The target was a KTSC domain-containing protein from the Sinorhizobium/Ensifer group: MRILRSSAILDSSAIHEVRYDVPRRTLSVWFLGNRRPYHYLDVPEEVYEELLHADSAGNYFNRHIRHHYGFLH

We began with this antibody Fv, numbered sequentially along each chain: VH: QVQLVQSGAEVKKPGASVKVSCKASGYLLRKSAIHWVRQAPGQGLEWMGRIILYDGFTKYAPRLQDRVTMTRDTSTSTVYMELSSLRSEDTAVYYCARLRDAKRVYWGQGTTVTVSS VL: DVVMTQSPLSLPVTLGQPASISCKSSQSLIDPGGDSGLNWFQQRPGQSPRRLIYEASKRASGVPDRFSGSGSGTDFTLKISRVEAEDVGVYYCMQYGRSLITFGQGTRLEIK

The two are predicted to dock like this:
């Protein structure tokens, strides 16, 4: 059975938690100081995996996610 | 460095379909989306949808989703847009473009599609 | 859908004079970092669109410094400090931060 959703708490100065919904290709990002997540749409699963393993999740987000995918908030 | 080169002009009758190609040359990230935007004569730009070259994942404008299909061929770095059940109001210049890269945006040269009865 | 509304739709300008184009969005475009996902494009007659401004205020490579963008959230402005003959064309704002990409209606700049 495939994992259909995944989540992680990050030790990052900018990003607190991420969740990924595989069927919907939706990456939800909780930033520090924000109670509502930003839902980034049509994000490939590979991008989510790279975010999880990045040396800086904040830097990865700024370079590879921010401005590359539309969001809902 | 990246160029988007589109197929040539098309003349179609109402009810037919048209398929426009867009070949990317140069280094393009495989996770990048290629968007399709059309412009009727004297009108503004209308987003039609996009396809991710790497895995073929598509999203279409709701107004067109019943009639538009986008596909890709990764071996040739080419995407295709097909619009079916053509009407005279589909007469437009059709562009492929890379739009969501904050620093790098590229437009194809445009493909004129004329639908006349 | 996010509706982008431009004004004016027609903008006659005397050569050498400034021009200003407004773009308003129906929803805030502010992202988590405080940027607004808004492009300005120029389309010269018979040509493909060309990007002038990204992230509301950042000039794209090769764009003359007489073009500037400002604004955040819902209200955005493109300014041309001194209009030249080659600036004739249609100018579009485009939001790319929300779910679907949407364009403003366009502003036709003409030399009077």
């Amino acid at each position: 059975m495939r994992i259909l959703r995944s989540s992680a708490i990050l030790d990052s100065s900018a990003i607190h938690e991420v969740r990924y919904d595989v069927p919907r290709r939706t990456l939800s990002v909780w930033f520090l100081g924000n109670r509502r997540p930003y839902h980034y749409l049509d994000v490939p699963e590979e991008v989510y995996e790279e975010l999880l393993h990045a040396d800086s999740a904040g830097n990865y987000f700024n370079r590879h996610i921010r401005h590359h995918y539309g969001f809902l908030h | 460095q990246v160029q988007l080169v589109q197929s040539g002009a098309e003349v179609k009758k109402p009810g037919a379909s048209v398929k426009v190609s867009c070949k990317a040359s140069g280094y393009l990230l495989r996770k990048s989306a290629i968007h399709w935007v059309r412009q009727a004569p004297g009108q503004g730009l209308e987003w039609m949808g996009r396809i991710i070259l790497y895995d073929g994942f598509t999203k279409y404008a709701p107004r067109l989703q019943d009639r538009v299909t986008m596909t890709r061929d990764t071996s040739t770095s080419t995407v295709y847009m097909e619009l079916s059940s053509l009407r005279s109001e589909d007469t437009a210049v059709y562009y492929c473009a890379r739009l969501r890269d904050a620093k790098r945006v590229y437009w194809g040269q445009g493909t004129t599609v004329t639908v006349s009865s | 859908d996010v509706v982008m509304t431009q004004s004016p739709l027609s903008l006659p300008v005397t050569l050498g004079q400034p021009a200003s184009i407004s773009c308003k969005s129906s929803q805030s475009l502010i992202d988590p970092g405080g940027d607004s996902g808004l492009n300005w494009f120029q389309q010269r007659p018979g040509q493909s669109p060309r990007r002038l401004i990204y992230e509301a205020s950042k000039r794209a490579s090769g764009v003359p410094d007489r073009f500037s963008g400002s604004g955040s959230g819902t209200d955005f402005t493109l300014k041309i400090s001194r209009v030249e003959a080659e600036d004739v064309g249609v100018y579009y704002c485009m939001q790319y931060g929300r779910s679907l990409i949407t364009f403003g209606q366009g502003t036709r700049l003409e030399i009077k």

All the structures and binding effects here came from computation, not measurement.

## Mutant 1

We started with L:I30L, L:D35E and L:R98Y, where L: and H: mark the antibody's light and heavy chains and target residues go unprefixed. L:Ile30 had grazed Tyr38 and Phe71, L:Asp35 had formed a salt bridge with Arg66 while touching His67, and L:Arg98 had rested against Phe71.

The prediction was a loss in affinity relative to the running best, our starting design. No reliable binding geometry emerged, so the cause stayed open.

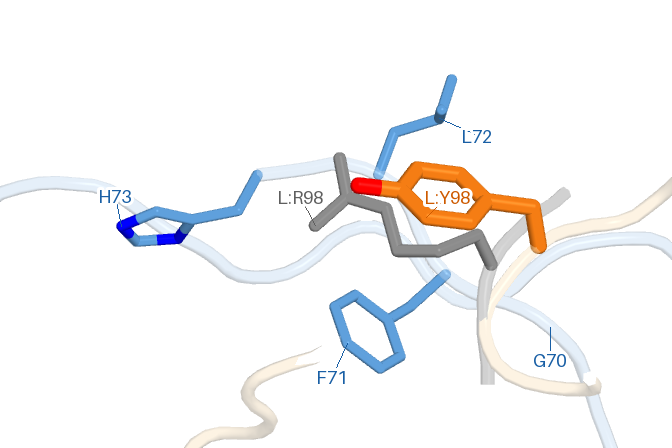
L:R98Y is shown near Phe71 and Leu72, with the old side chain gray, the new one orange and target residues blue. In every panel, a dashed line is a polar contact in that particular model; the text follows the consensus of the predictions, so the two can differ.

## Mutant 2

Next came H:D55E and L:R98P. H:Asp55, in CDR-H2, had paired with Arg25, and L:Arg98, in CDR-L3, had contacted Phe71.

The computed result was a regression from the running best, with no trustworthy model of the complex. Proline may have distorted the neighboring backbone hydrogen bond to Phe71, or the longer acid may have suited Arg25 less well.

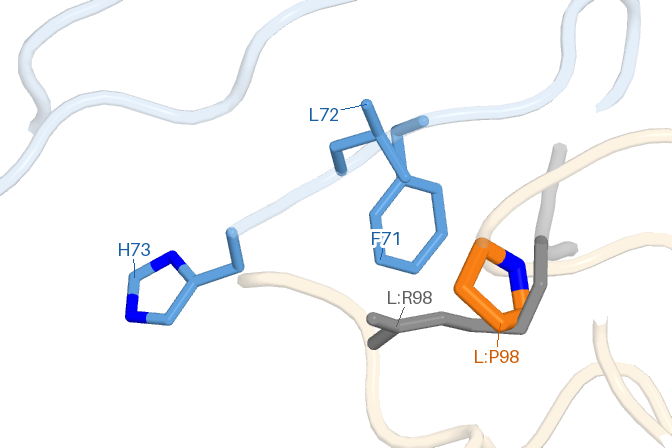
L:R98P is shown with Phe71, Leu72 and His73.

## Mutant 3

This mutant combined H:R100N with L:D31S. H:Arg100, in CDR-H3, had lain against His68 and Tyr69, while L:Asp31, in CDR-L1, had touched Phe71 and paired with Arg66.

The predicted complex was likely looser than with the running best. Its contacts were uncertain, but serine cannot form a salt bridge and asparagine lacks arginine's reach, so either could have mattered.

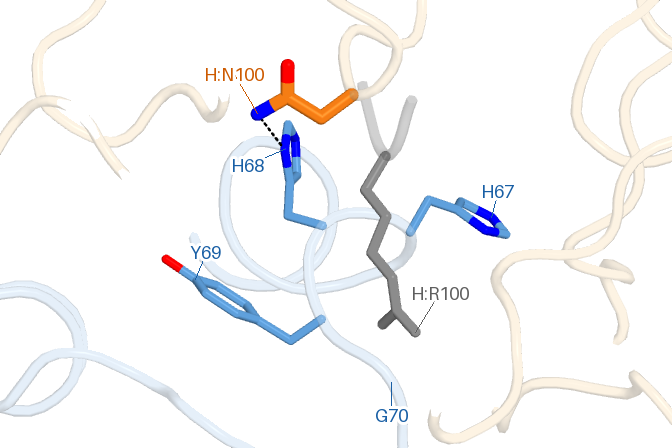
H:R100N is shown near His68 and Tyr69.

## Mutant 4

Here we had H:F57R, L:P32W and L:D35Q. H:Phe57 had leaned on Arg25 and Asp42, L:Pro32 had nestled among Phe31, Tyr38 and Phe61, and L:Asp35 had paired with Arg66.

With these introduced, the modelled complex was far weaker than the running best, and its arrangement was unresolved. Plausible causes included a positive charge facing Arg25, an oversized ring in the aromatic patch and a missing charge beside Arg66.

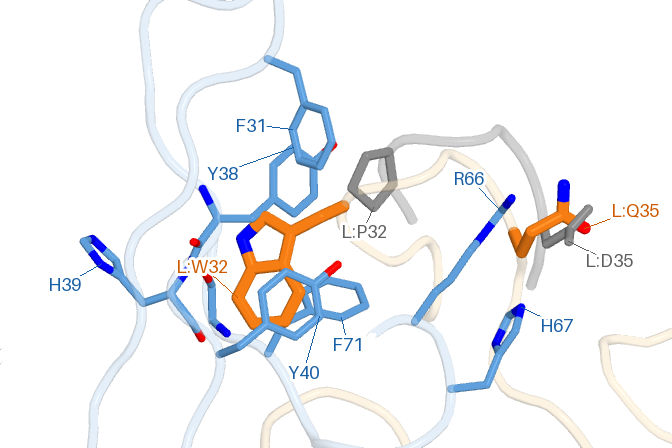
L:P32W and L:D35Q are overlaid on the earlier design's pose, near Phe31, Tyr38, Arg66 and His67.

## Mutant 5

L:R98Y and L:S99A changed adjacent CDR-L3 positions. The arginine had met Phe71, and the serine had only brushed Leu41 and Gly70 through Leu72.

Against the running best, the pair was predicted to reduce affinity. Without a dependable structure, we had no contacts to explain why.

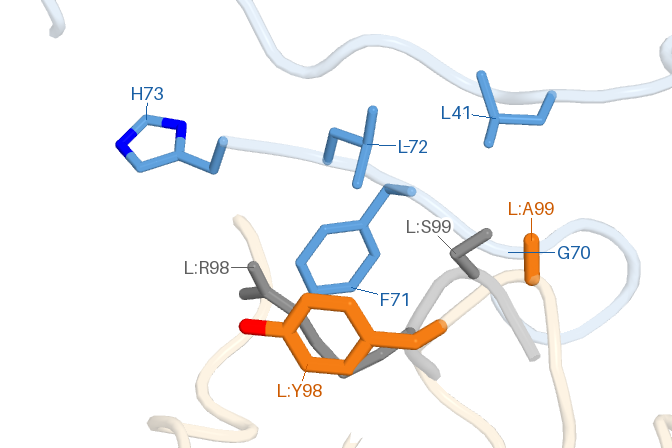
L:R98Y and L:S99A are shown near Leu41 and Phe71.

## Mutant 6

Then came H:A102L and L:P32E. H:Ala102 had sat against His67, and L:Pro32 against the target's aromatic patch.

The binder was expected to lose affinity relative to the running best, and it could not be placed reliably. Putting a charge among aromatic rings may have been costly, although the larger leucine could also have contributed.

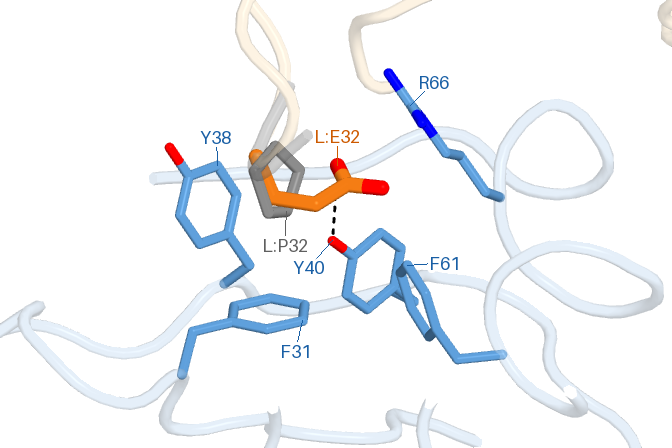
L:P32E is shown with Phe31, Tyr38 and Phe61.

## Mutant 7

L:D35E and L:R98Y returned without L:I30L. The aspartate had contacted Arg66 and His67, and the arginine Phe71.

The calculation gave a step back from the running best, again with no settled geometry. The first mutant's loss therefore had not required L:I30L, but these two mutations remained entangled.

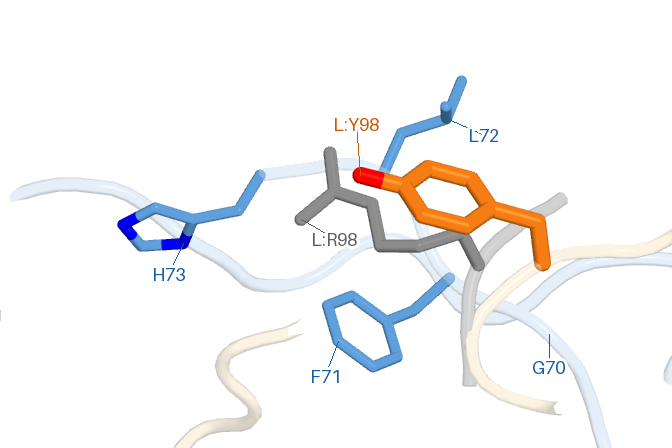
L:R98Y is shown beside Gly70 through His73.

## Mutant 8

L:G33Y and L:G97A replaced two glycines, whose backbones had hydrogen-bonded to Arg66 and Phe71, respectively.

The modelled complex was likely tighter than with the running best, so both mutations were carried forward. L:Tyr33 traded its backbone bond for contact with Phe61 and Arg66, while L:Ala97 kept its bond and also pressed against Phe71. The added packing apparently outweighed two changes at Glu46, which lost its hydrogen bond from H:Tyr54 and came near the like-charged H:Asp55.

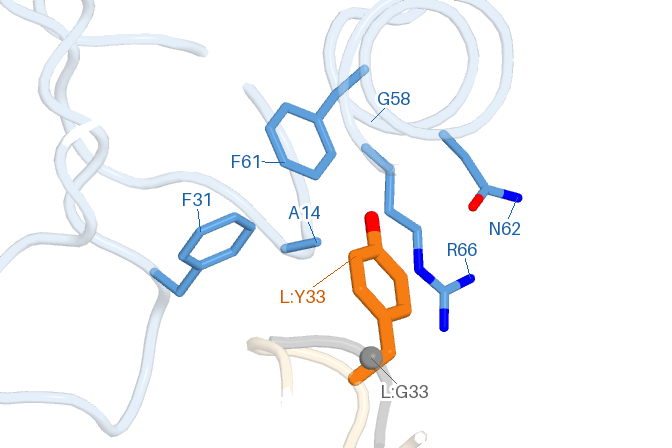
L:G33Y is shown near Phe61 and Arg66.

## Mutant 9

On that background came H:K31L, L:A97L and L:R98Y. H:Lys31, in CDR-H1, had touched Val47 and paired with Glu50, and both light-chain residues had contacted Phe71.

With these introduced, predicted binding was about the same, and the running best stayed. H:Leu31 met Pro44 and Val47, H:Arg30 took over the Glu50 salt bridge, and H:Tyr54 regained Glu46. L:Leu97 preserved the alanine's contacts, but L:Tyr98 only skimmed Gly70 and Phe71. Gains and losses may have cancelled.

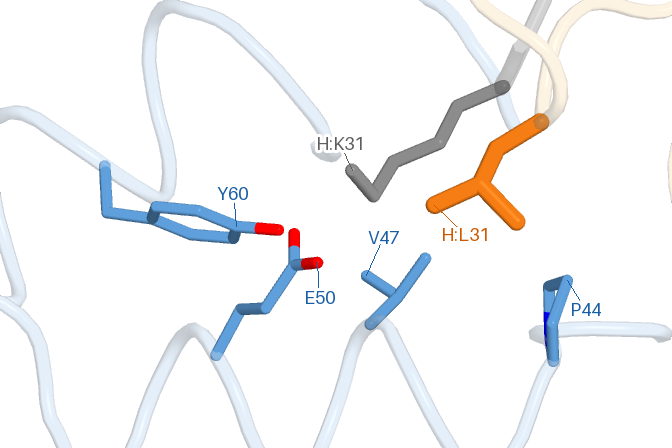
H:K31L is shown with Pro44, Val47 and Glu50.

## Mutant 10

H:K31F came with H:I52M. The lysine had contacted Val47 and Glu50, and the isoleucine, in CDR-H2, had rested on Pro44.

The pair was predicted to enhance affinity, and this became the running best. H:Phe31 spread across Pro44, Glu46, Val47 and Glu50, while H:Met52 kept Pro44 and reached Tyr69. Again H:Arg30 paired with Glu50 and H:Tyr54 bonded to Glu46, which was no longer close to H:Asp55. Broader nonpolar contact probably helped, though neither mutation was tested alone.

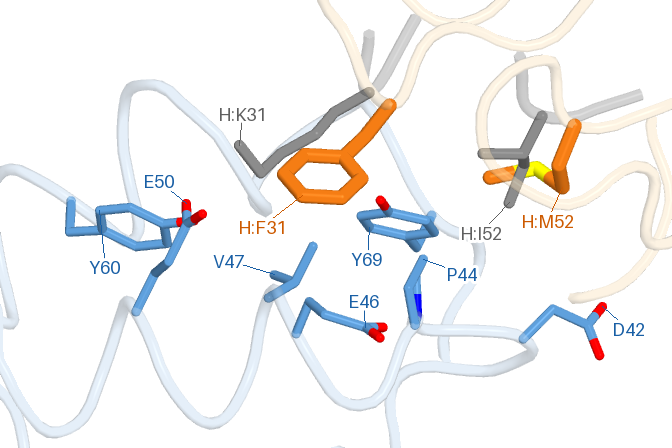
H:K31F and H:I52M are shown near Pro44, Val47 and Tyr69.

## Mutant 11

Next were H:M52G, H:D55S and L:Y33W. The methionine had spanned Pro44 and Tyr69, the aspartate had paired with Arg25, and the tyrosine had by then contacted Phe31, Phe61, Asn62 and Arg66.

The prediction was a large loss in affinity relative to the running best. No credible geometry emerged, but lost packing, a lost salt bridge or crowding by tryptophan could each have contributed.

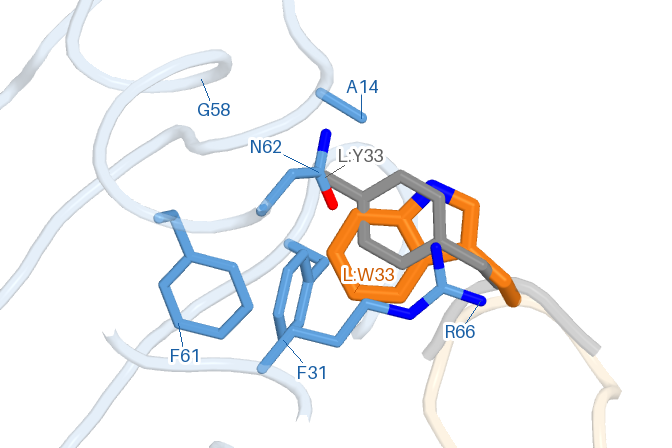
L:Y33W is shown with Phe31, Phe61, Asn62 and Arg66.

## Mutant 12

This mutant carried H:R100L and L:S99F. H:Arg100 had lain against His68 and Tyr69, its backbone bonded to His68, while L:Ser99 had grazed Leu41 and Phe71.

The computed result was a steep regression from the running best. H:Leu100 kept the His68 interactions but lost Tyr69, L:Phe99 met Leu41, and L:Arg98 came off Phe71. These modest shifts did not explain so large a drop.

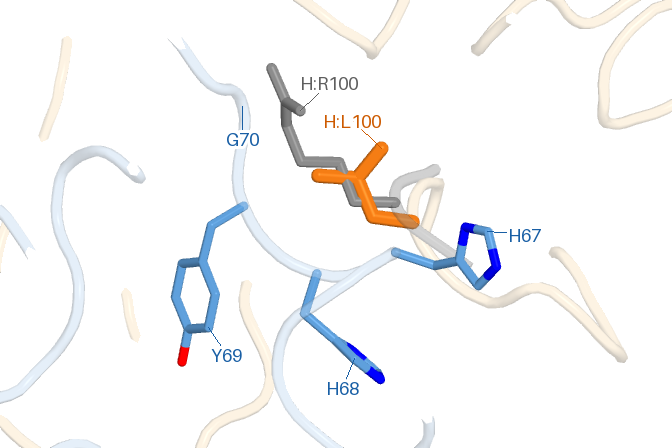
H:R100L is shown near His68 and Tyr69.

## Mutant 13

Here we had H:A102G, L:E55D and L:R98Y. H:Ala102 had touched His67, L:Glu55 in CDR-L2 had both touched and hydrogen-bonded to it, and L:Arg98 had met Phe71.

Predicted binding was likely no different from the running best, which we kept. L:Asp55 retained the hydrogen bond, while the glycine and tyrosine made only glancing contact. H:Arg50 and H:Arg100 lost packing against Asp42 and Tyr69, respectively, but H:Asp101 gained His68, perhaps compensating.

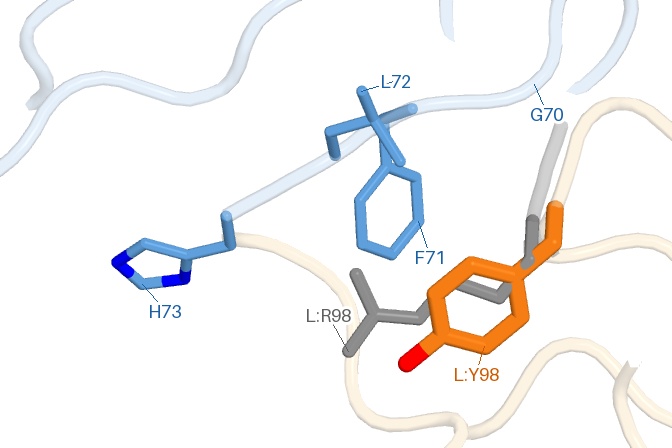
L:R98Y is shown near Gly70 and Phe71.

## Mutant 14

H:A102Q and L:Y96L changed two residues that had both rested against His67.

With these introduced, the modelled complex was about as tight, so the running best stood. H:Gln102 added a hydrogen bond to His67, while L:Leu96 only brushed Gly70 and L:Arg98 left Phe71. The new bond may have offset the lost packing.

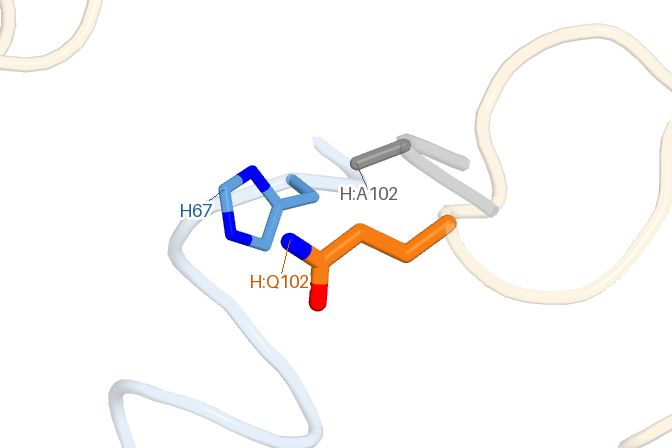
H:A102Q is shown beside His67.

## Mutant 15

H:L29Y, L:G37M and L:Y96S came together. H:Leu29 in CDR-H1 and L:Gly37 in CDR-L1 had made no lasting target contact, whereas L:Tyr96 had leaned on His67.

This combination was predicted to enhance affinity over the running best and was kept. H:Tyr29 touched and hydrogen-bonded to His64, L:Met37 reached His67 and Phe71, and L:Ser96 skimmed Tyr69 and Gly70. Elsewhere, L:Pro32 gained Tyr40, L:Glu55 paired with Arg66, and L:Arg98 exchanged its Phe71 packing for a hydrogen bond to that residue's backbone. The small serine may have made room for methionine, but no mutation was isolated.

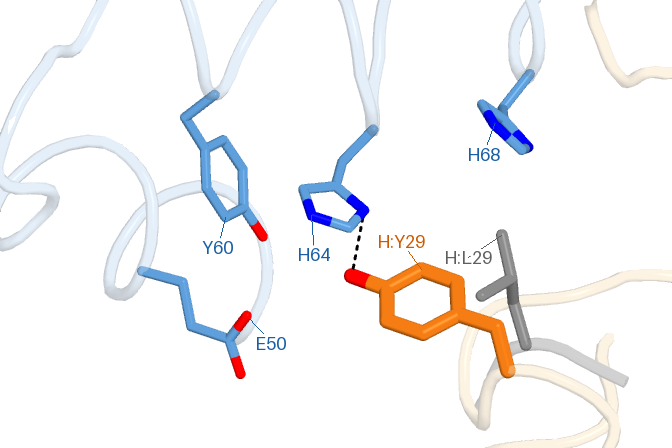
H:L29Y is shown near Tyr60 and His64.

## What the predictions favored

Mutant 15 was the overall best, with far better predicted binding than the start. It carried H:L29Y, H:K31F, H:I52M, L:G33Y, L:G37M, L:Y96S and L:G97A.

Its sequence was: VH: QVQLVQSGAEVKKPGASVKVSCKASGYLYRFSAIHWVRQAPGQGLEWMGRIMLYDGFTKYAPRLQDRVTMTRDTSTSTVYMELSSLRSEDTAVYYCARLRDAKRVYWGQGTTVTVSS VL: DVVMTQSPLSLPVTLGQPASISCKSSQSLIDPYGDSMLNWFQQRPGQSPRRLIYEASKRASGVPDRFSGSGSGTDFTLKISRVEAEDVGVYYCMQSARSLITFGQGTRLEIK

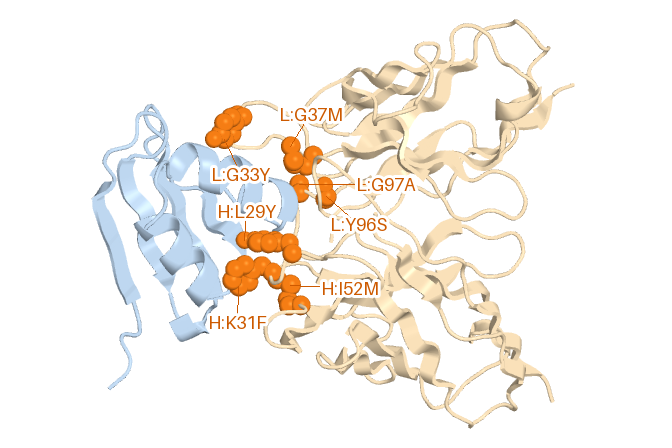
The whole final complex is shown with the target pale blue, the binder pale orange and the side chains changed from the start as orange spheres.

So what did this target want? The predictions favored aromatic rings at H:Tyr29 against His64, H:Phe31 over Pro44 and Val47, and L:Tyr33 against Phe61 and Arg66. They favored flexible nonpolar side chains at H:Met52 and L:Met37, and compact ones at L:Pro32, L:Ser96 and L:Ala97, with the alanine's backbone bonded to Phe71.

Matched charges surrounded that packing. L:Asp31, L:Asp35 and L:Glu55 faced Arg66, H:Asp55 faced Arg25, H:Arg50 and H:Lys59 faced Asp42, and H:Arg30 faced Glu50.

Because mutations always came in groups, each preference remained an inference. With that caution, the predictions argued against altering the aspartates facing Arg25 and Arg66, replacing H:Arg100, putting bulk or charge in place of L:Pro32, or introducing L:Pro98 or L:Phe99.